# Nanobody design review: a THAP4-like β-barrel

The target was a THAP4-like heme-binding beta-barrel domain-containing protein from Pseudomonadota.

Target sequence: MFTLDQFRQLAFLQGRWTGDGPDGTPFFEEYAFVDASTLRSTRYADARFAEATDSSTVAFADGIVTSTWNGFSWRASAIGADAAAFEPVEAPSAFSWSRGPDDTLEVVQRWSDDQGRPQQYTLVLRRIRD

Starting nanobody, numbered sequentially rather than by an antibody scheme: EVQLQESGGGLVQAGGSLRLSCAASGSISSYIAVGWYRQAPGKQREVVAVISSDGKILYVDSVKGRFTISRDNAKNTVYLQMNSLKPEDTAVYYCNVEGFYLGIGSEWGKGTLVTVSS

Predicted complex (target, then binder):
Amino acid sequence: MFTLDQFRQLAFLQGRWTGDGPDGTPFFEEYAFVDASTLRSTRYADARFAEATDSSTVAFADGIVTSTWNGFSWRASAIGADAAAFEPVEAPSAFSWSRGPDDTLEVVQRWSDDQGRPQQYTLVLRRIRD
Amino acid sequence: EVQLQESGGGLVQAGGSLRLSCAASGSISSYIAVGWYRQAPGKQREVVAVISSDGKILYVDSVKGRFTISRDNAKNTVYLQMNSLKPEDTAVYYCNVEGFYLGIGSEWGKGTLVTVSS
Repeated sequence: MFTLDQFRQLAFLQGRWTGDGPDGTPFFEEYAFVDASTLRSTRYADARFAEATDSSTVAFADGIVTSTWNGFSWRASAIGADAAAFEPVEAPSAFSWSRGPDDTLEVVQRWSDDQGRPQQYTLVLRRIRD
Repeated sequence: EVQLQESGGGLVQAGGSLRLSCAASGSISSYIAVGWYRQAPGKQREVVAVISSDGKILYVDSVKGRFTISRDNAKNTVYLQMNSLKPEDTAVYYCNVEGFYLGIGSEWGKGTLVTVSS
């Protein structure tokens, strides 16, 4: 069970970020608290952060922290000042955030393949400053 | 990157059945999941059914018991059997291979229209 103060430790995510997908196509993401108990992830079309194209939420309620996106759901298993981990509830994978060097953010996604072998992929995001 | 081609859409009366197929140009077994999404007019695209890489299946509640997803990894094909169709199932149905975090690197088909008349 988490407290609201533990949920608020997700503040390390706040800001605007960019990264490259596996084909080298850049993506643009903003994390912001929209109220005391809700963090929103907003995907933008480009570096102007003017046109939102997707969103997800991480919400605190009754000691539980839940991430939802596109009909999928995850529950937090760990939250700290520079990392957080989420396990699938209705989703095909687990994911985590962690701060990396040089003001980066690492997003790791973990799943099992069709032979039960563990798989993972890491995205590295860089903060957009201005 | 795989290319995805849906087929099997069309016009059907309420209570009827359709079977959608999605042919992939290459291997789908390395993706986190494969599945079907749909987008009705004026609505956001929503997940319908997903098979995770390890074989677990998820359905949206509104289709449970009526739709069945399956895949044939050797043929790089995903299927959606849709039974007991309702007018609210009317949508463009998209095949998808799930990429990474929040859809980064996902591949989508062009869609196939399913129209369910009352």

All structures and effects on binding described here were computed, not measured.

## 1. S53A/L102K

S53A/L102K was predicted to strengthen binding and became the template. In CDR3, Lys102 kept the leucine's contacts with target Arg43, Ser56 and Trp69 and added a hydrogen bond to Ser56, so a long chain with a polar tip probably suited this site. In CDR2, Ala53 gave up the serine's side-chain hydrogen bond to target Asp114 but preserved the bond between their backbones.

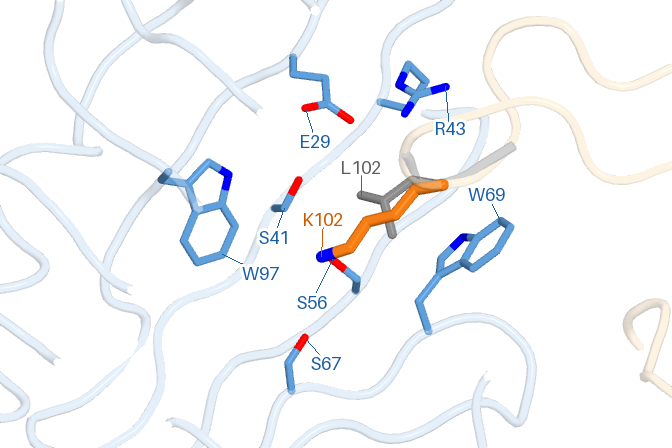
L102K, with the old side chain gray, the new one orange and target residues, including Arg43, Ser56 and Trp69, blue. These views use one predicted model apiece and draw its polar contacts as dashes; the discussion ignores those that don't recur across predictions.

## 2. F100I/G103S

F100I/G103S was expected to reduce affinity sharply. Ile100 met target Pro22 and Tyr121 as phenylalanine had, and Ser103, like glycine, only grazed target Trp69. However, binder Tyr101 and Lys102 lost hydrogen bonds to target Trp97 and Arg43, respectively, suggesting that the loop between the mutations was disturbed.

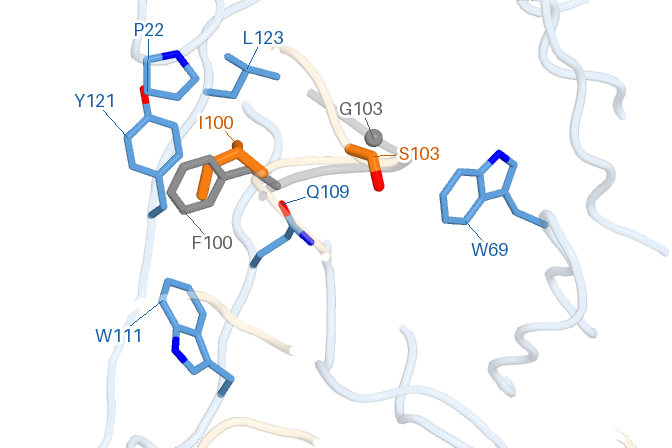
F100I/G103S near target Pro22, Trp69 and Tyr121.

## 3. V34A/L58I

By the model, V34A/L58I was more likely to bind, and both mutations were kept. Binder position 34 had no consistent target contact before or after, while Ile58 lay against target Phe72, Glu90 and Ala91 just as leucine had. The benefit may have been indirect: binder Tyr101 reached target Phe27, and binder Glu1 no longer sat near the like-charged target Asp23.

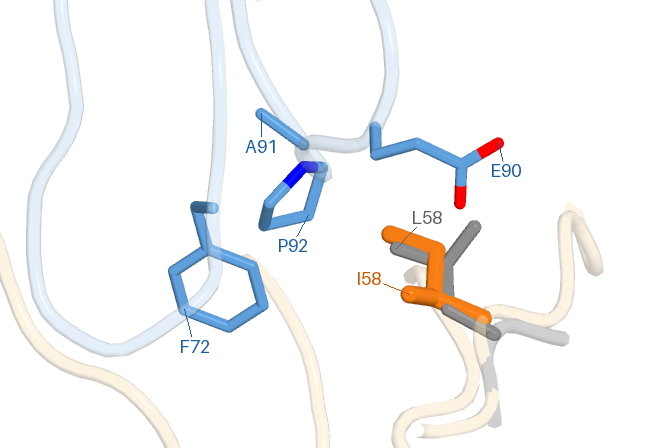
L58I beside target Phe72, Glu90 and Ala91.

## 4. K56R/Y101R

K56R/Y101R was predicted to be severely damaging. Binder Tyr101 had hydrogen-bonded to target Tyr31 and nestled among Phe27, Glu29, Val107 and Leu123, whereas arginine made only glancing contacts. Arg56 also lost the lysine's hydrogen bond to the backbone of target Ala91. Either loss could have contributed.

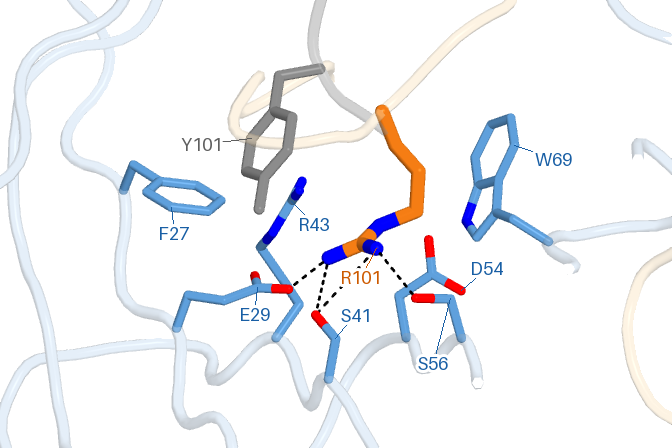
Y101R with target Phe27, Glu29, Arg43 and Ser56.

## 5. S52F/I104D

Predicted binding weakened greatly with S52F/I104D. Phe52 extended the serine's contact with target Pro92 to Phe72 and Ala91, and Asp104 replaced packing against target Arg43 with a salt bridge. Yet binder Asp54 lost its backbone hydrogen bond to target Ser112. The ring may have displaced CDR2, or a carboxylate beside target Phe27 may have been costly to desolvate.

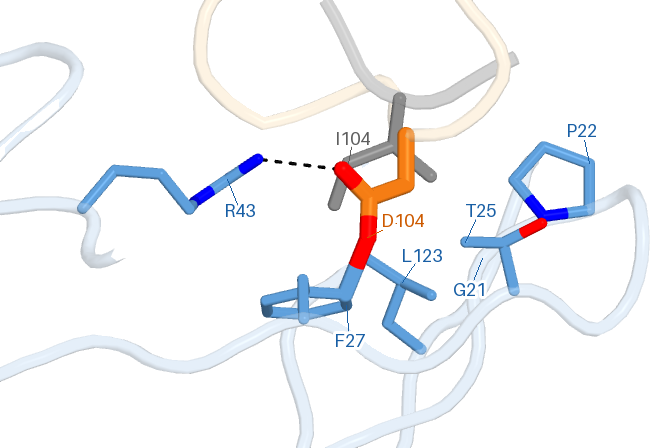
I104D next to target Gly21, Phe27 and Arg43.

## 6. I58V/I104L

The I58V/I104L design was far less likely to bind, by the model. The shorter Val58 held on to target Glu90 but no longer reached Phe72 or Ala91, while Leu104 kept the contacts with target Phe27 and Arg43. Lost packing at position 58 was a plausible cause, although the leucine's different shape could also have mattered.

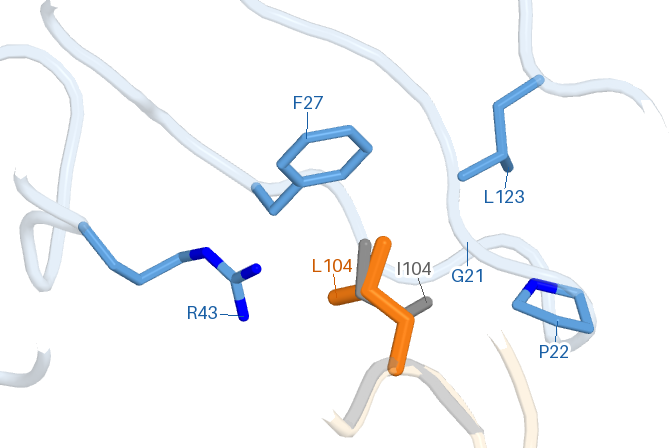
I104L among target Phe27, Arg43 and Leu123.

## 7. A33T/V50I/A53V

A large drop in affinity was expected from A33T/V50I/A53V. In the template, these binder positions touched target Pro92, Phe72 and Asp113, respectively. Each mutation added bulk, so crowding was possible, but the new design could not be placed reliably on the target, leaving no contacts to explain the result.

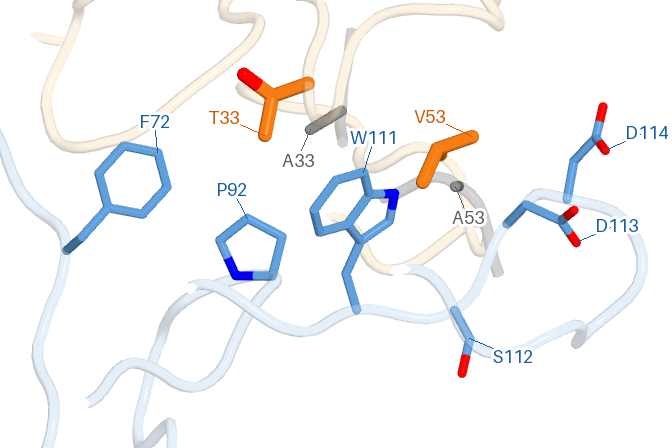
A53V and A33T with target Pro92, Asp113 and Asp114.

## 8. S52A/E98Q/Y101R

S52A/E98Q/Y101R was expected to enhance affinity and became the template. Ala52 stayed against target Pro92, and Gln98 shed a negative charge while loosening its contact with target Trp69. Arg101 left the tyrosine's site to lie against target Trp74 and Phe95, with its backbone hydrogen-bonded to Gln109.

Aromatic rings can stabilize arginine's flat, cationic head, which may have helped. The same mutation had found no such seat in design 4, so its value apparently depended on the surrounding binder residues.

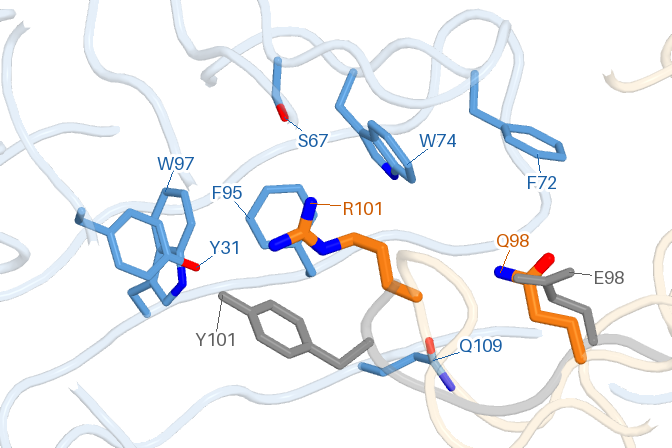
Y101R and E98Q near target Phe72, Trp74, Phe95 and Gln109.

## 9. I32R/R101I

I32R/R101I was predicted to weaken binding substantially. In CDR1, Arg32 hydrogen-bonded to target Gln109 but gave up the isoleucine's contact with Pro92. Ile101 retained target Phe95 without reaching Trp74, and neighboring binder Lys102 lost a hydrogen bond to target Ser41. The new bond presumably could not offset these losses.

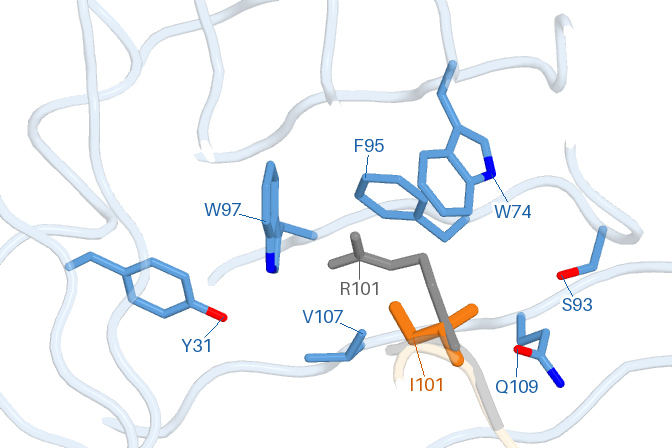
R101I beside target Trp74, Phe95 and Gln109.

## 10. V50P/F100P/I104A

The model rated V50P/F100P/I104A less likely to bind. Pro50 still met target Phe72, but Pro100 lost target Val107, Gln109 and Leu123 while gaining Trp111. Ala104 touched target Pro22 in place of Phe27, Arg43 and Leu123. The smaller CDR3 side chains probably covered this largely nonpolar surface less well.

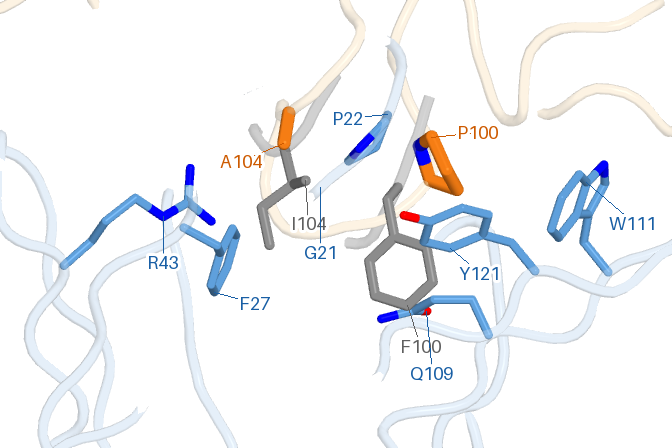
F100P and I104A with target Pro22, Phe27, Arg43 and Trp111.

## 11. F100I/R101W

F100I/R101W was predicted to be tolerated, with no clear change, and the template stayed as it was. Trp101 left target Trp74 but spread across Phe27, Phe95, Trp97, Val107 and Leu123 and hydrogen-bonded to Glu29. Meanwhile, Ile100 lost target Val107, and binder Lys102 lost its salt bridge to target Glu29. Gains and losses may have canceled.

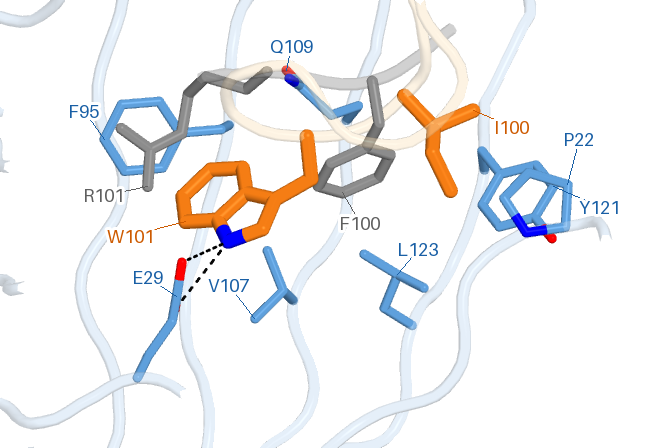
F100I/R101W among target Glu29, Phe95, Val107 and Leu123.

## 12. K56R/S106D

Predicted to be advantageous, K56R/S106D was carried forward. Arg56 hydrogen-bonded to the backbone of target Ala91, where lysine had used Val89; in design 4, arginine had not made this bond. Binder position 106 formed no lasting contact as either residue. CDR3 also lost backbone hydrogen bonds to target Gln109, so the contacts did not fully explain the gain.

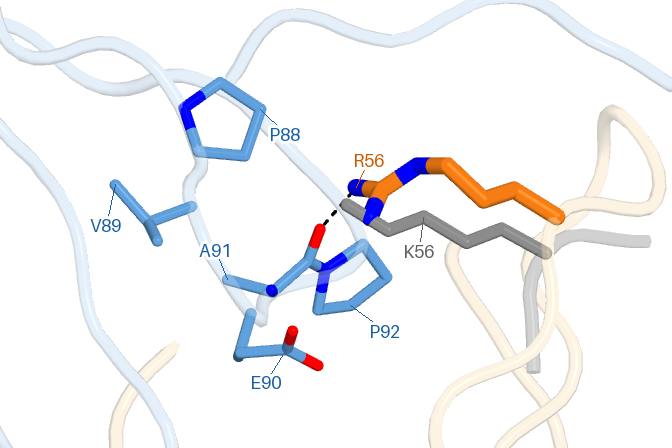
K56R alongside target Val89, Glu90 and Ala91.

## 13. R101S/G105S

Affinity was expected to fall with R101S/G105S. Ser101 made a backbone hydrogen bond to target Gln109 but was too short to reach Trp74 and Phe95, and binder Lys102 lost its salt bridge to target Glu29. Ser105 gained closer contact with target Pro22 and a hydrogen bond to Asp23, apparently too little to compensate.

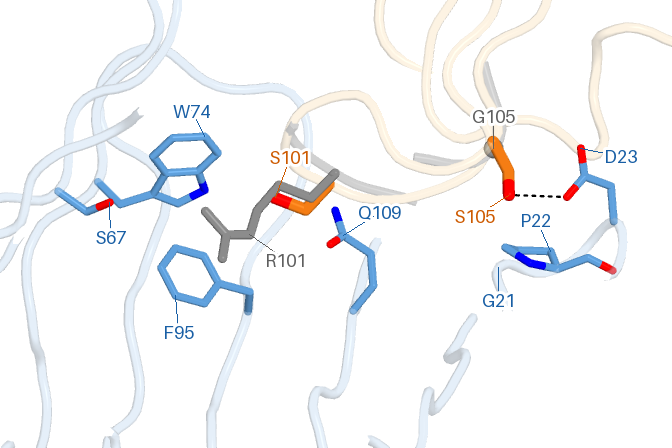
R101S/G105S with target Pro22, Asp23, Trp74 and Phe95.

## 14. D54H/I58H

D54H/I58H made binding much less likely, by the model. His54 preserved the aspartate's contacts with target Ser112, while His58 exchanged packing against target Glu90 and Ala91 for a hydrogen bond to Glu90. Binder Arg56 also lost its bond to target Ala91. Together with design 6, this suggested that position 58 needed a full-sized aliphatic side chain.

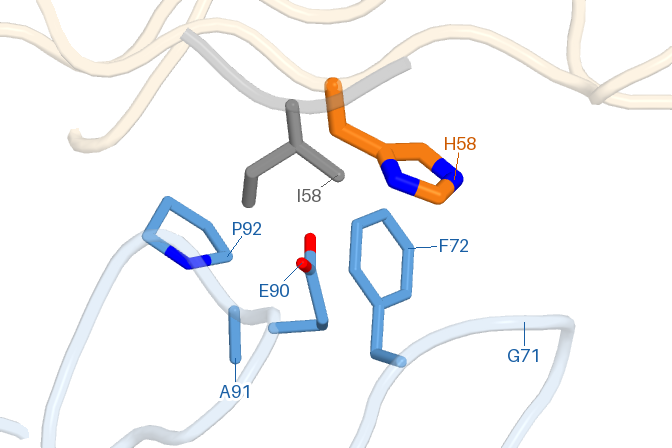
I58H near target Phe72, Glu90 and Ala91.

## 15. Y31D/I32L

The prediction for Y31D/I32L was strongly damaging. Asp31 gained a backbone hydrogen bond to target Trp111, which tyrosine had only brushed, but brought negative charge near target Asp113. Leu32 lost the isoleucine's fit against target Pro92, Gln109 and Trp111. The binder shifted and parted from target Ser112, perhaps through repulsion, altered branching or both.

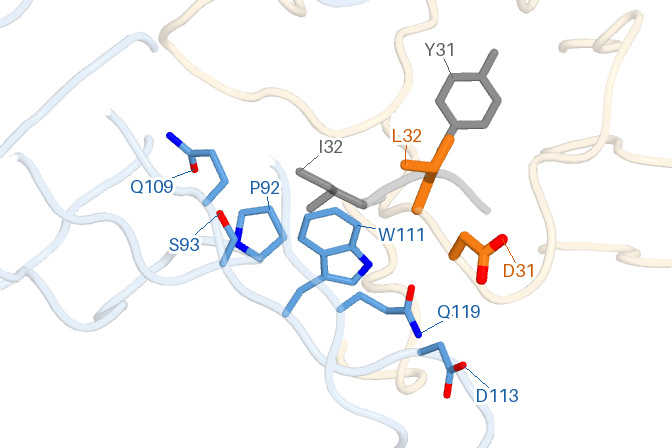
Y31D/I32L beside target Pro92, Gln109, Trp111 and Asp113.

## 16. Y31E/R101K

Y31E/R101K was expected to reduce affinity markedly. Glu31, like tyrosine, made only marginal contact with target Trp111. Lys101 kept the positive charge but lost target Trp74 and Phe95, and binder Phe100 moved from target Val107 and Gln109 to Trp69 and Phe72. Charge alone seemed insufficient at position 101, although Glu31 may have shared responsibility.

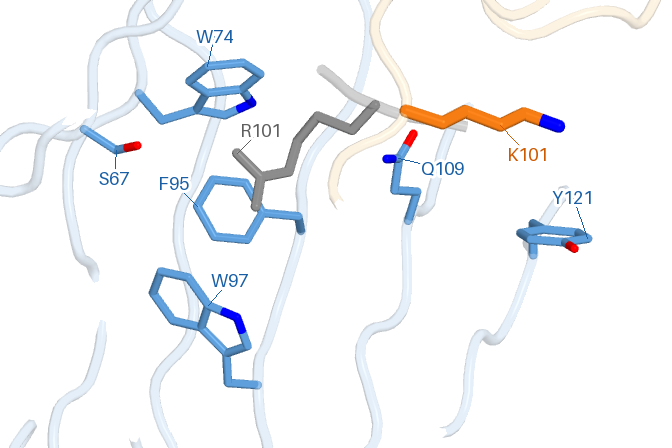
R101K with target Trp74, Phe95, Gln109 and Tyr121.

## 17. Y31W/G105V

Much weaker binding was predicted for Y31W/G105V. Neither position engaged the target closely before or after, yet the binder moved: its Phe100 lost target Tyr121 and Leu123, and its Arg101 left target Trp74 and formed a salt bridge with Glu29. Valine may have prevented a loop conformation open to glycine, or the larger tryptophan may have driven the shift.

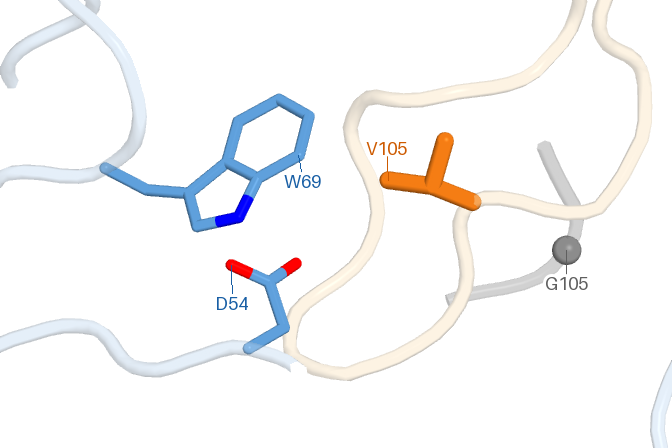
G105V near target Asp54 and Trp69, with the old binder superimposed on the new pose.

## 18. Q98R/G103A

Q98R/G103A was predicted to be highly damaging. Both positions had only fleeting target contacts in either design, but the binder settled differently, separating its Ile58 from target Glu90 and its Phe100 from target Val107 and Leu123. An indirect effect on the shape of CDR3 was a plausible explanation.

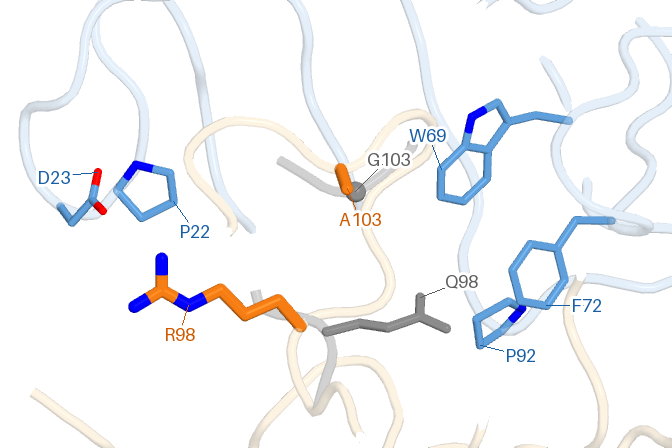
Q98R/G103A with target Pro22, Asp23, Trp69 and Phe72.

## The best design and what the target favors

Design 12 was the best overall and was predicted to bind far more strongly than the starting nanobody. It carried V34A/S52A/S53A/K56R/L58I/E98Q/Y101R/L102K/S106D, and its interface was modelled with confidence.

Final sequence: EVQLQESGGGLVQAGGSLRLSCAASGSISSYIAAGWYRQAPGKQREVVAVIAADGRIIYVDSVKGRFTISRDNAKNTVYLQMNSLKPEDTAVYYCNVQGFRKGIGDEWGKGTLVTVSS

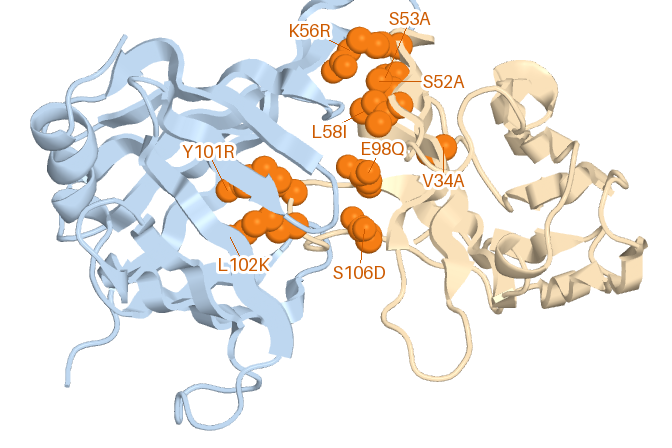
The final complex, with the target pale blue, the binder pale orange and side chains that differ from the start as orange spheres.

Because mutations always came in groups, preferences at single positions remain inferences. The predictions favored a CDR3 that covered the barrel's strands with large side chains. Hydrophobic Phe100 lay against target Pro22, Val107, Tyr121 and Leu123, and Ile104 against target Phe27 and Arg43. Arg101 did best when seated on target Trp74 and Phe95, with tryptophan tolerated alongside F100I. Lys102 supplied a long, cationic chain for target Glu29, Ser41 and Ser56, despite nearby Arg43.

Outside CDR3, they favored binder Ile32 and small Ala33 and Ala52 around target Pro92, with Ile58 and the hydrogen-bonding Arg56 at target Ala91. Binder Tyr37, Val47 and Val50 provided a hydrophobic surface for target Phe72. Binder Ala53 and Asp54 paired backbone to backbone with target Asp114 and Ser112, supported by a hydrogen bond from binder Asn73 to Asp114.

The predictions disfavored designs that shrank the large CDR3 side chains without compensation, enlarged the small residues at binder positions 33, 52 and 53, or replaced binder Tyr31, Ile32 or Ile58. They also favored keeping binder Gly103 and Gly105, which made little contact themselves but may have allowed CDR3 to take the shape that fitted the barrel.